Client: The target is a CRM domain-containing protein from Pseudomonadota: MYTQSGSERHALRSRAHGLKPVVIIGTKGLTPEVVKAIDEALAHHQLIKVKLPPAAEREEDLIEQIADQLKAETVQTVGRIAVLYRPKPEENKR

The starting nanobody, numbered sequentially along its chain, is: QVQLQESGGGLVQAGGSLRLSCAASGSSRPFRLMGWYRQAPGKQREFVAISFGRLTNYAGSVKGRFTISRDNAKNTVYLQMNSLEPEDTAVYYCNVYHNRIDYWGQGTQVTVSA

Modelled complex:
Amino acid sequence: MYTQSGSERHALRSRAHGLKPVVIIGTKGLTPEVVKAIDEALAHHQLIKVKLPPAAEREEDLIEQIADQLKAETVQTVGRIAVLYRPKPEENKR
Amino acid sequence: QVQLQESGGGLVQAGGSLRLSCAASGSSRPFRLMGWYRQAPGKQREFVAISFGRLTNYAGSVKGRFTISRDNAKNTVYLQMNSLEPEDTAVYYCNVYHNRIDYWGQGTQVTVSA
């Protein structure tokens, strides 16, 4: 579910343009290591690219389920690249 | 504090079945990422199965024989193990990943005899 405004979404897409995927979901599919890598990447970078398996080899809602479970927003998906965003937690939660 | 308690291990002959359970406590909400790992003597702990939301996945060596499931009302994850082979002999560990911390159970021994 995406909650950012149109201008915020555009800014995120622009920032993402130059990024390379930081996590690749390989032929073994979703593993705990992959999930943890995505979660850590979101925590450190907030805006990341994840490379997905080919569409024929994955569940259709794979990235939506990942985003939902990790409390991230899917900014866009182009081919096998998904752009995920999760802002840093509030300072007072520390 | 997340605490995990495995049960259901034991001795079974090849071709048999066992069902492992892992009861999780320390949260009123269902855990998002739960899974099973195993460690045979002299080997590194290895991934067996993951439950992540409604997604599941398995190590290739157990796919088609093992099924992970969960009961969110009881905060419990299960591993149904069918067509067991001697190579499945290991201590099986329940794992929960919560707030970027891994929590592990004490393990339950599964021994598969020829």
């Amino acid at each position: 579910m995406y909650t950012q405004s149109g201008s915020e979404r555009h800014a995120l897409r622009s920032r993402a343009h130059g990024l390379k995927p930081v996590v690749i979901i390989g032929t073994k599919g979703l593993t705990p290591e992959v999930v943890k890598a995505i979660d850590e990447a979101l925590a450190h970078h907030q805006l990341i690219k994840v490379k997905l398996p080919p569409a024929a080899e994955r569940e259709e809602d794979l990235i939506e389920q990942i985003a939902d479970q990790l409390k991230a927003e899917t900014v866009q998906t182009v081919g096998r690249i998904a752009v995920l965003y999760r802002p840093k937690p509030e300072e007072n939660k520390r | 504090q997340v605490q995990l308690q495995e049960s259901g291990g034991g001795l079974v002959q090849a071709g048999g079945s066992l069902r492992l359970s892992c009861a999780a406590s320390g949260s009123s909400r269902p855990f998002r990422l739960m899974g099973w790992y195993r460690q045979a003597p002299g080997k590194q702990r290895e991934f067996v199965a993951i439950s992540f939301g409604r997604l599941t996945n398995y190590a290739g060596s157990v796919k088609g024989r093992f099924t992970i499931s969960r009961d969110n009302a009881k905060n419990t994850v299960y591993l149904q193990m069918n067509s067991l082979e001697p190579e499945d002999t290991a201590v099986y560990y329940c794992n929960v990943y919560h707030n970027r911390i891994d929590y592990w159970g004490q393990g339950t021994q599964v021994t598969v005899s020829a």

Consultant: All structures and outcomes here are computed predictions, unconfirmed by experiment.

Client: Is the nanobody mutation F52Q expected to enhance or reduce affinity?

Consultant: It is expected to reduce it sharply. In CDR2, F52 rests against the target's L30, V35, I66, Q69 and L70. Polar glutamine probably cannot replace the ring on this largely hydrophobic patch, and no reliable complex emerges.

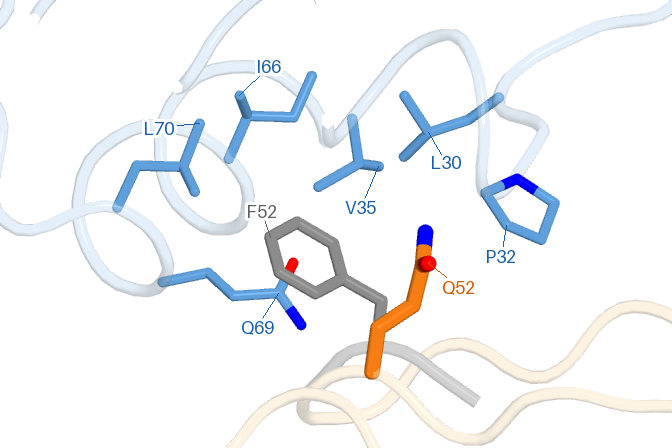
F52Q, with the old side chain gray, the new one orange, and target residues including L30, V35 and I66 blue. In every panel, a dashed line is a polar contact in that particular model; some don't hold up in repeat predictions, and the text doesn't count them.

Client: Is predicted binding lost with G53N?

Consultant: Yes, it declines steeply. This CDR2 glycine only grazes target Q69, and the variant cannot be placed confidently. Contacts don't explain the loss, though space or backbone geometry may require glycine.

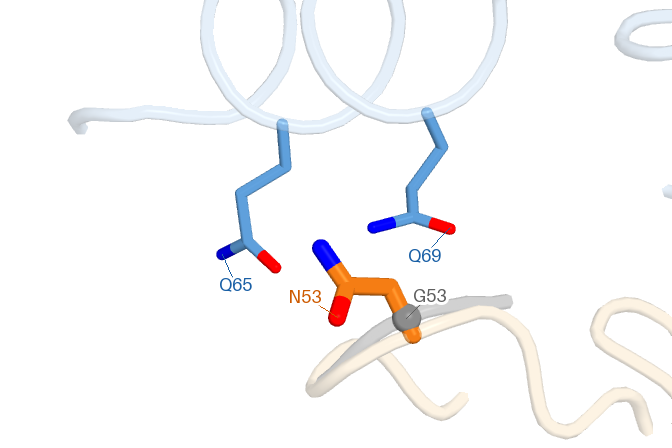
G53N beside target Q65 and Q69.

Client: For modelled binding, is F52Y an upgrade or a downgrade?

Consultant: A large downgrade. The ring survives, but the binding arrangement becomes uncertain. The hydrophobic patch around phenylalanine apparently has trouble accommodating even an added hydroxyl.

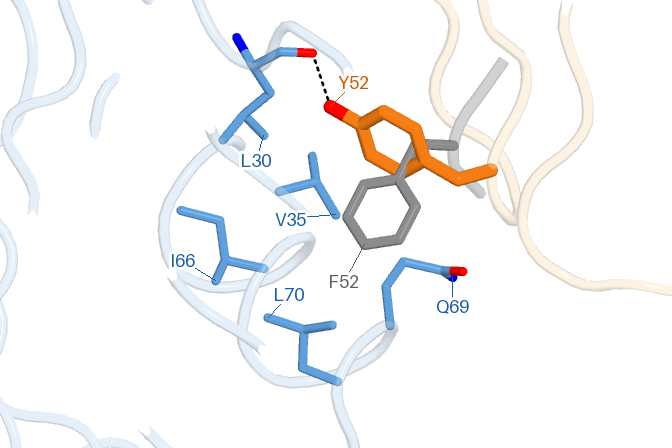
F52Y among target L30, V35, I66 and L70.

Client: Tell me what N57D does to predicted affinity.

Consultant: It lowers it. N57 in CDR2 hydrogen-bonds to the target backbone at K28 and L30. Aspartate keeps only the L30 bond, plausibly because it lacks the amide's hydrogen donor. New framework contacts with target T31 and E33 don't compensate.

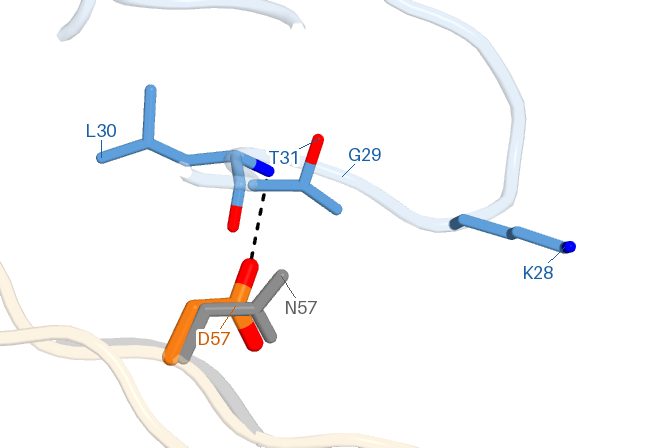
N57D alongside target K28 through T31.

Client: Should we expect R54S to enhance or reduce affinity?

Consultant: Neither, by the prediction. R54 in CDR2 forms a salt bridge with target D61 and leans on Q65. Serine trades those for a hydrogen bond to Q65, so the bridge looks dispensable. The starting design remains the current lead.

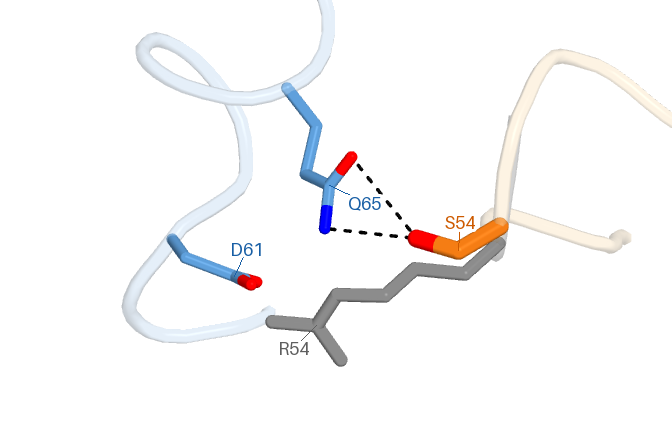
R54S with target D61 and Q65.

Client: Does L55G lose binding in the model?

Consultant: Yes, it declines. L55 in CDR2 touches target L30, E59 and Q65, whereas glycine scarcely reaches Q65. The binder's F52 also loses target V35 and I66, suggesting that leucine helps seat the loop.

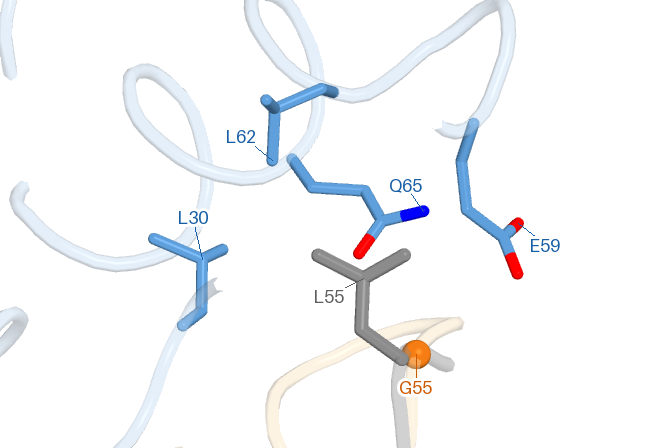
L55G near target L30, E59 and Q65.

Client: Is R100K a predicted upgrade or downgrade?

Consultant: Neither; a sideways move. R100 in CDR3 merely brushes target D39, E40 and A43, while lysine sits near the target's similarly positive R86. Neither seems to contribute much, and arginine stays.

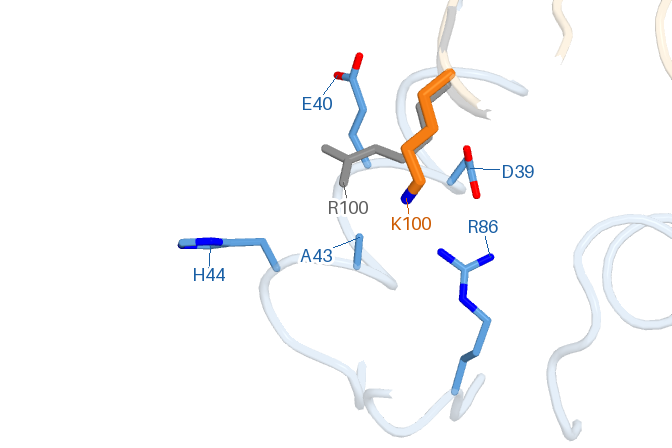
R100K near target D39, E40, A43 and R86.

Client: What does R100Y do to computed affinity?

Consultant: It raises it. Tyrosine lies against target D39 and A43 and hydrogen-bonds to R86, so a neutral ring with a polar tip seems to suit this site. In the framework, Y37 gains a hydrogen bond to target E33, and F47 reaches target T31. R100Y joins the current lead.

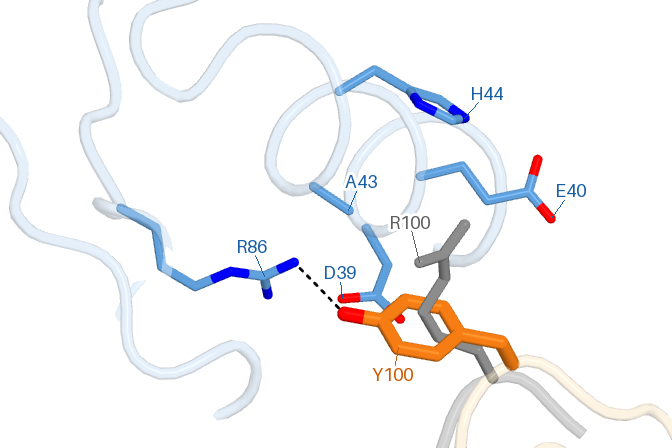
R100Y with target D39, A43 and R86.

Client: Is L55P expected to be affinity-enhancing or affinity-reducing?

Consultant: Strongly reducing. Proline keeps target L30 and Q65 but gives up E59 and L62, and the binder's Y37 loses target P32 and E33. As with glycine, leucine's reach is missing, and proline may also distort the loop.

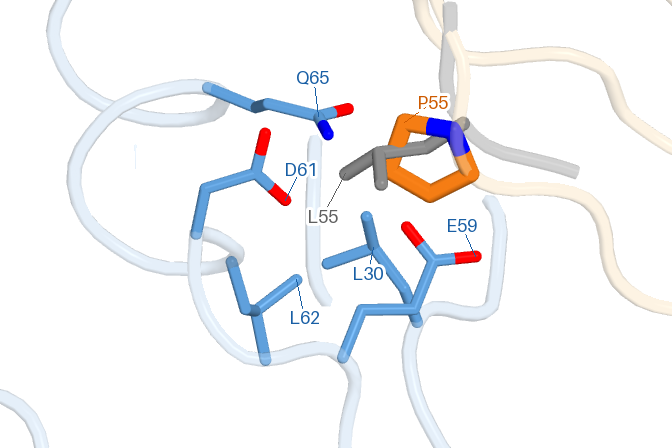
L55P beside target L30, E59, L62 and Q65.

Client: Is modelled binding lost with I50L?

Consultant: No, it's gained. Either side chain at this CDR2 position meets target T31 and P32. Nearby, the binder's L33 picks up target P32 while its L55 releases target L30. Different branching may improve the fit, though the contacts don't settle why. I50L is carried forward.

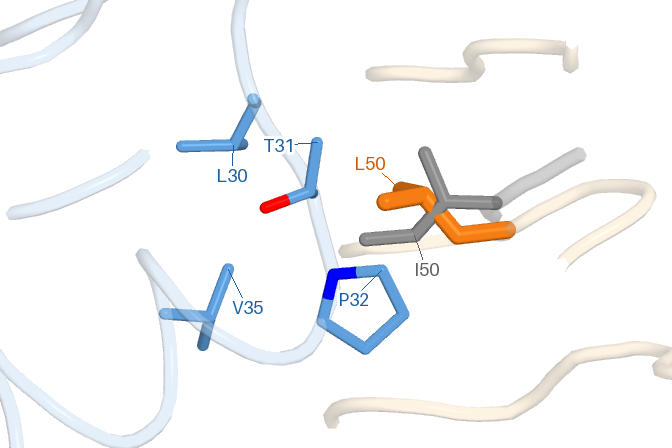
I50L against target T31 and P32.

Client: For predicted binding, is Y100N an upgrade or a downgrade?

Consultant: A downgrade. The current lead's tyrosine covers target D39, E40 and A43 and hydrogen-bonds to R86. Asparagine only skims D39, so it is probably too short.

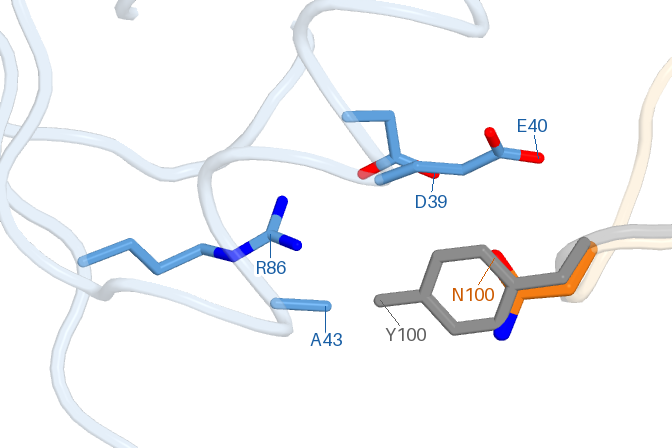
Y100N near target D39, E40, A43 and R86.

Client: Tell me what N95Y does to expected affinity.

Consultant: It raises it. N95 in CDR3 has no consistent target contact, but tyrosine reaches target P32. Aromatic rings often pack well against proline, which may explain the gain. The current lead takes on N95Y.

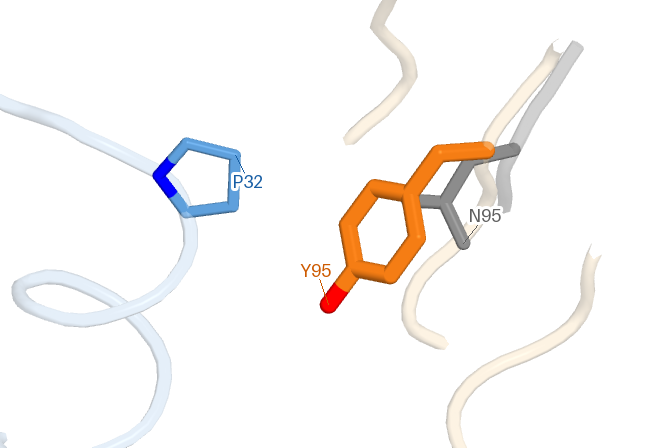
N95Y beside target P32.

Client: Is Y97R expected to strengthen or weaken binding?

Consultant: To weaken it greatly. Y97 in CDR3 lies against target K36 and D39 and hydrogen-bonds to D39. Arginine loses D39 and brings positive charge against K36, where repulsion is likely. The binder's R32 and F52 also lose their packing with target K71 and L30, respectively.

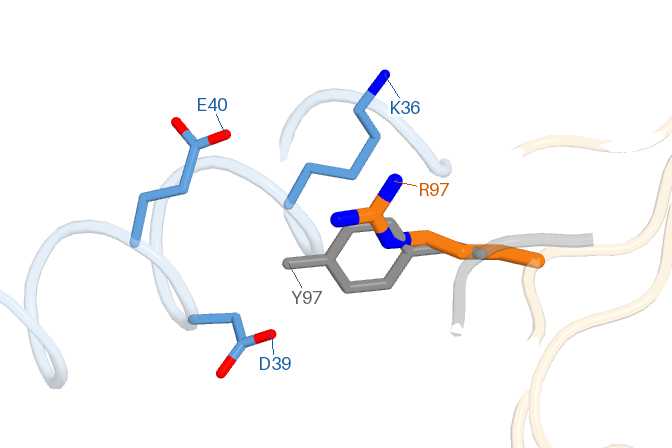
Y97R with target K36, D39 and E40.

Client: Does R54Y cost any predicted binding?

Consultant: No, it's preserved. Tyrosine still rests on target Q65 without the salt bridge to D61, again suggesting that charge matters little here. The current lead keeps R54.

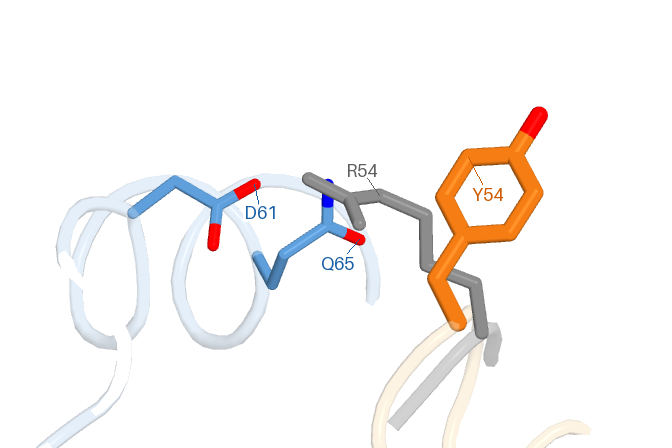
R54Y beside target D61 and Q65.

Client: Is L33V an upgrade or a downgrade in the model?

Consultant: Neither, so it isn't adopted. L33 in CDR1 sits against target P32 and V35, which the shorter valine hardly reaches. That packing appears to add little.

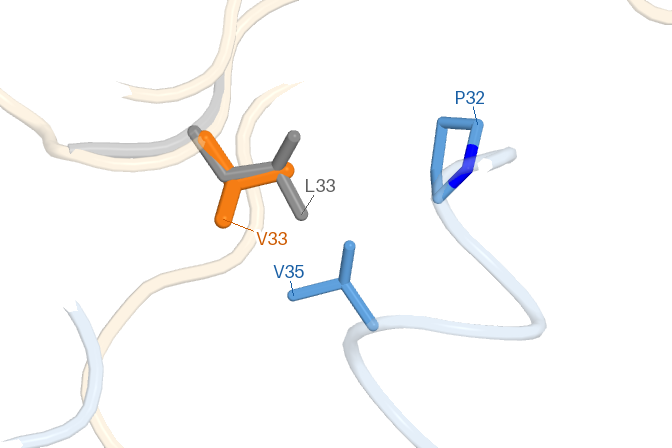
L33V near target P32 and V35.

Client: What does N57E do to predicted affinity?

Consultant: It lowers it. Glutamate touches target L30 but loses the hydrogen bonds to the K28 and L30 backbone. As in the aspartate round, an acid seems a poor substitute for the neutral amide.

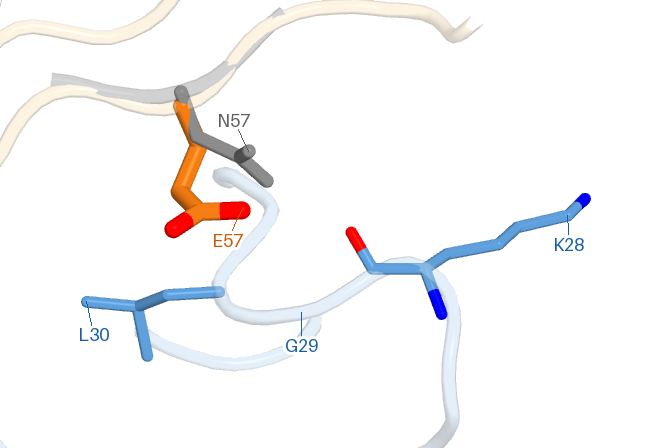
N57E alongside target K28, G29 and L30.

Client: On the current lead, is R54S expected to enhance or reduce affinity?

Consultant: Neither, as in the earlier round. A hydrogen bond to target Q65 again replaces arginine's packing there and its salt bridge with D61. R54 stays.

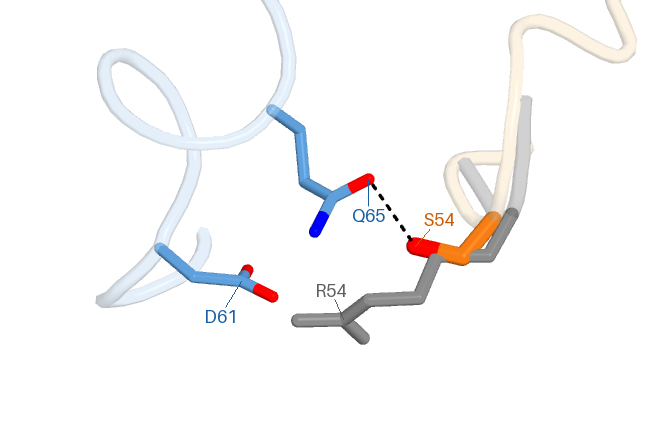
R54S near target D61 and Q65.

Client: Which design comes out best overall?

Consultant: The one carrying I50L, N95Y and R100Y, which has a confidently modelled interface and is predicted to bind far better than the start: QVQLQESGGGLVQAGGSLRLSCAASGSSRPFRLMGWYRQAPGKQREFVALSFGRLTNYAGSVKGRFTISRDNAKNTVYLQMNSLEPEDTAVYYCYVYHNYIDYWGQGTQVTVSA

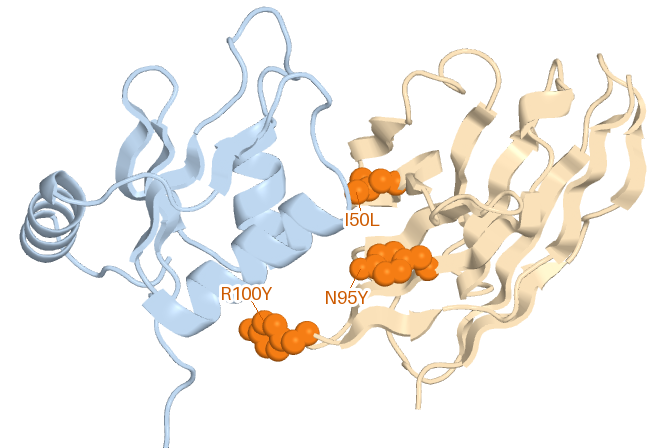
The final complex, with the target pale blue, the binder pale orange, and the side chains from I50L, N95Y and R100Y as orange spheres.

Client: So what does this target want from a binder?

Consultant: In CDR2, the predictions favor F52 on the hydrophobic patch around target L30, V35, I66 and L70, with glycine at 53, leucine at 55 and a neutral amide at 57 to bond with the target backbone. Around target P32, they favor the binder's L50 and Y95, alongside framework Y37 and F47. Along the target helix from K36 to A43, they favor tyrosines at binder positions 97 and 100, which combine packing with hydrogen bonds.

The binder's R32 bonds to the backbone of target Q69, and its D102 pairs with target K36, but no round tests either. Binder positions 33 and 54 tolerate the mutations tried.

The predictions argue against added polarity at 52, asparagine at 53, glycine or proline at 55, acids at 57, positive charge at 97 and a short side chain at 100.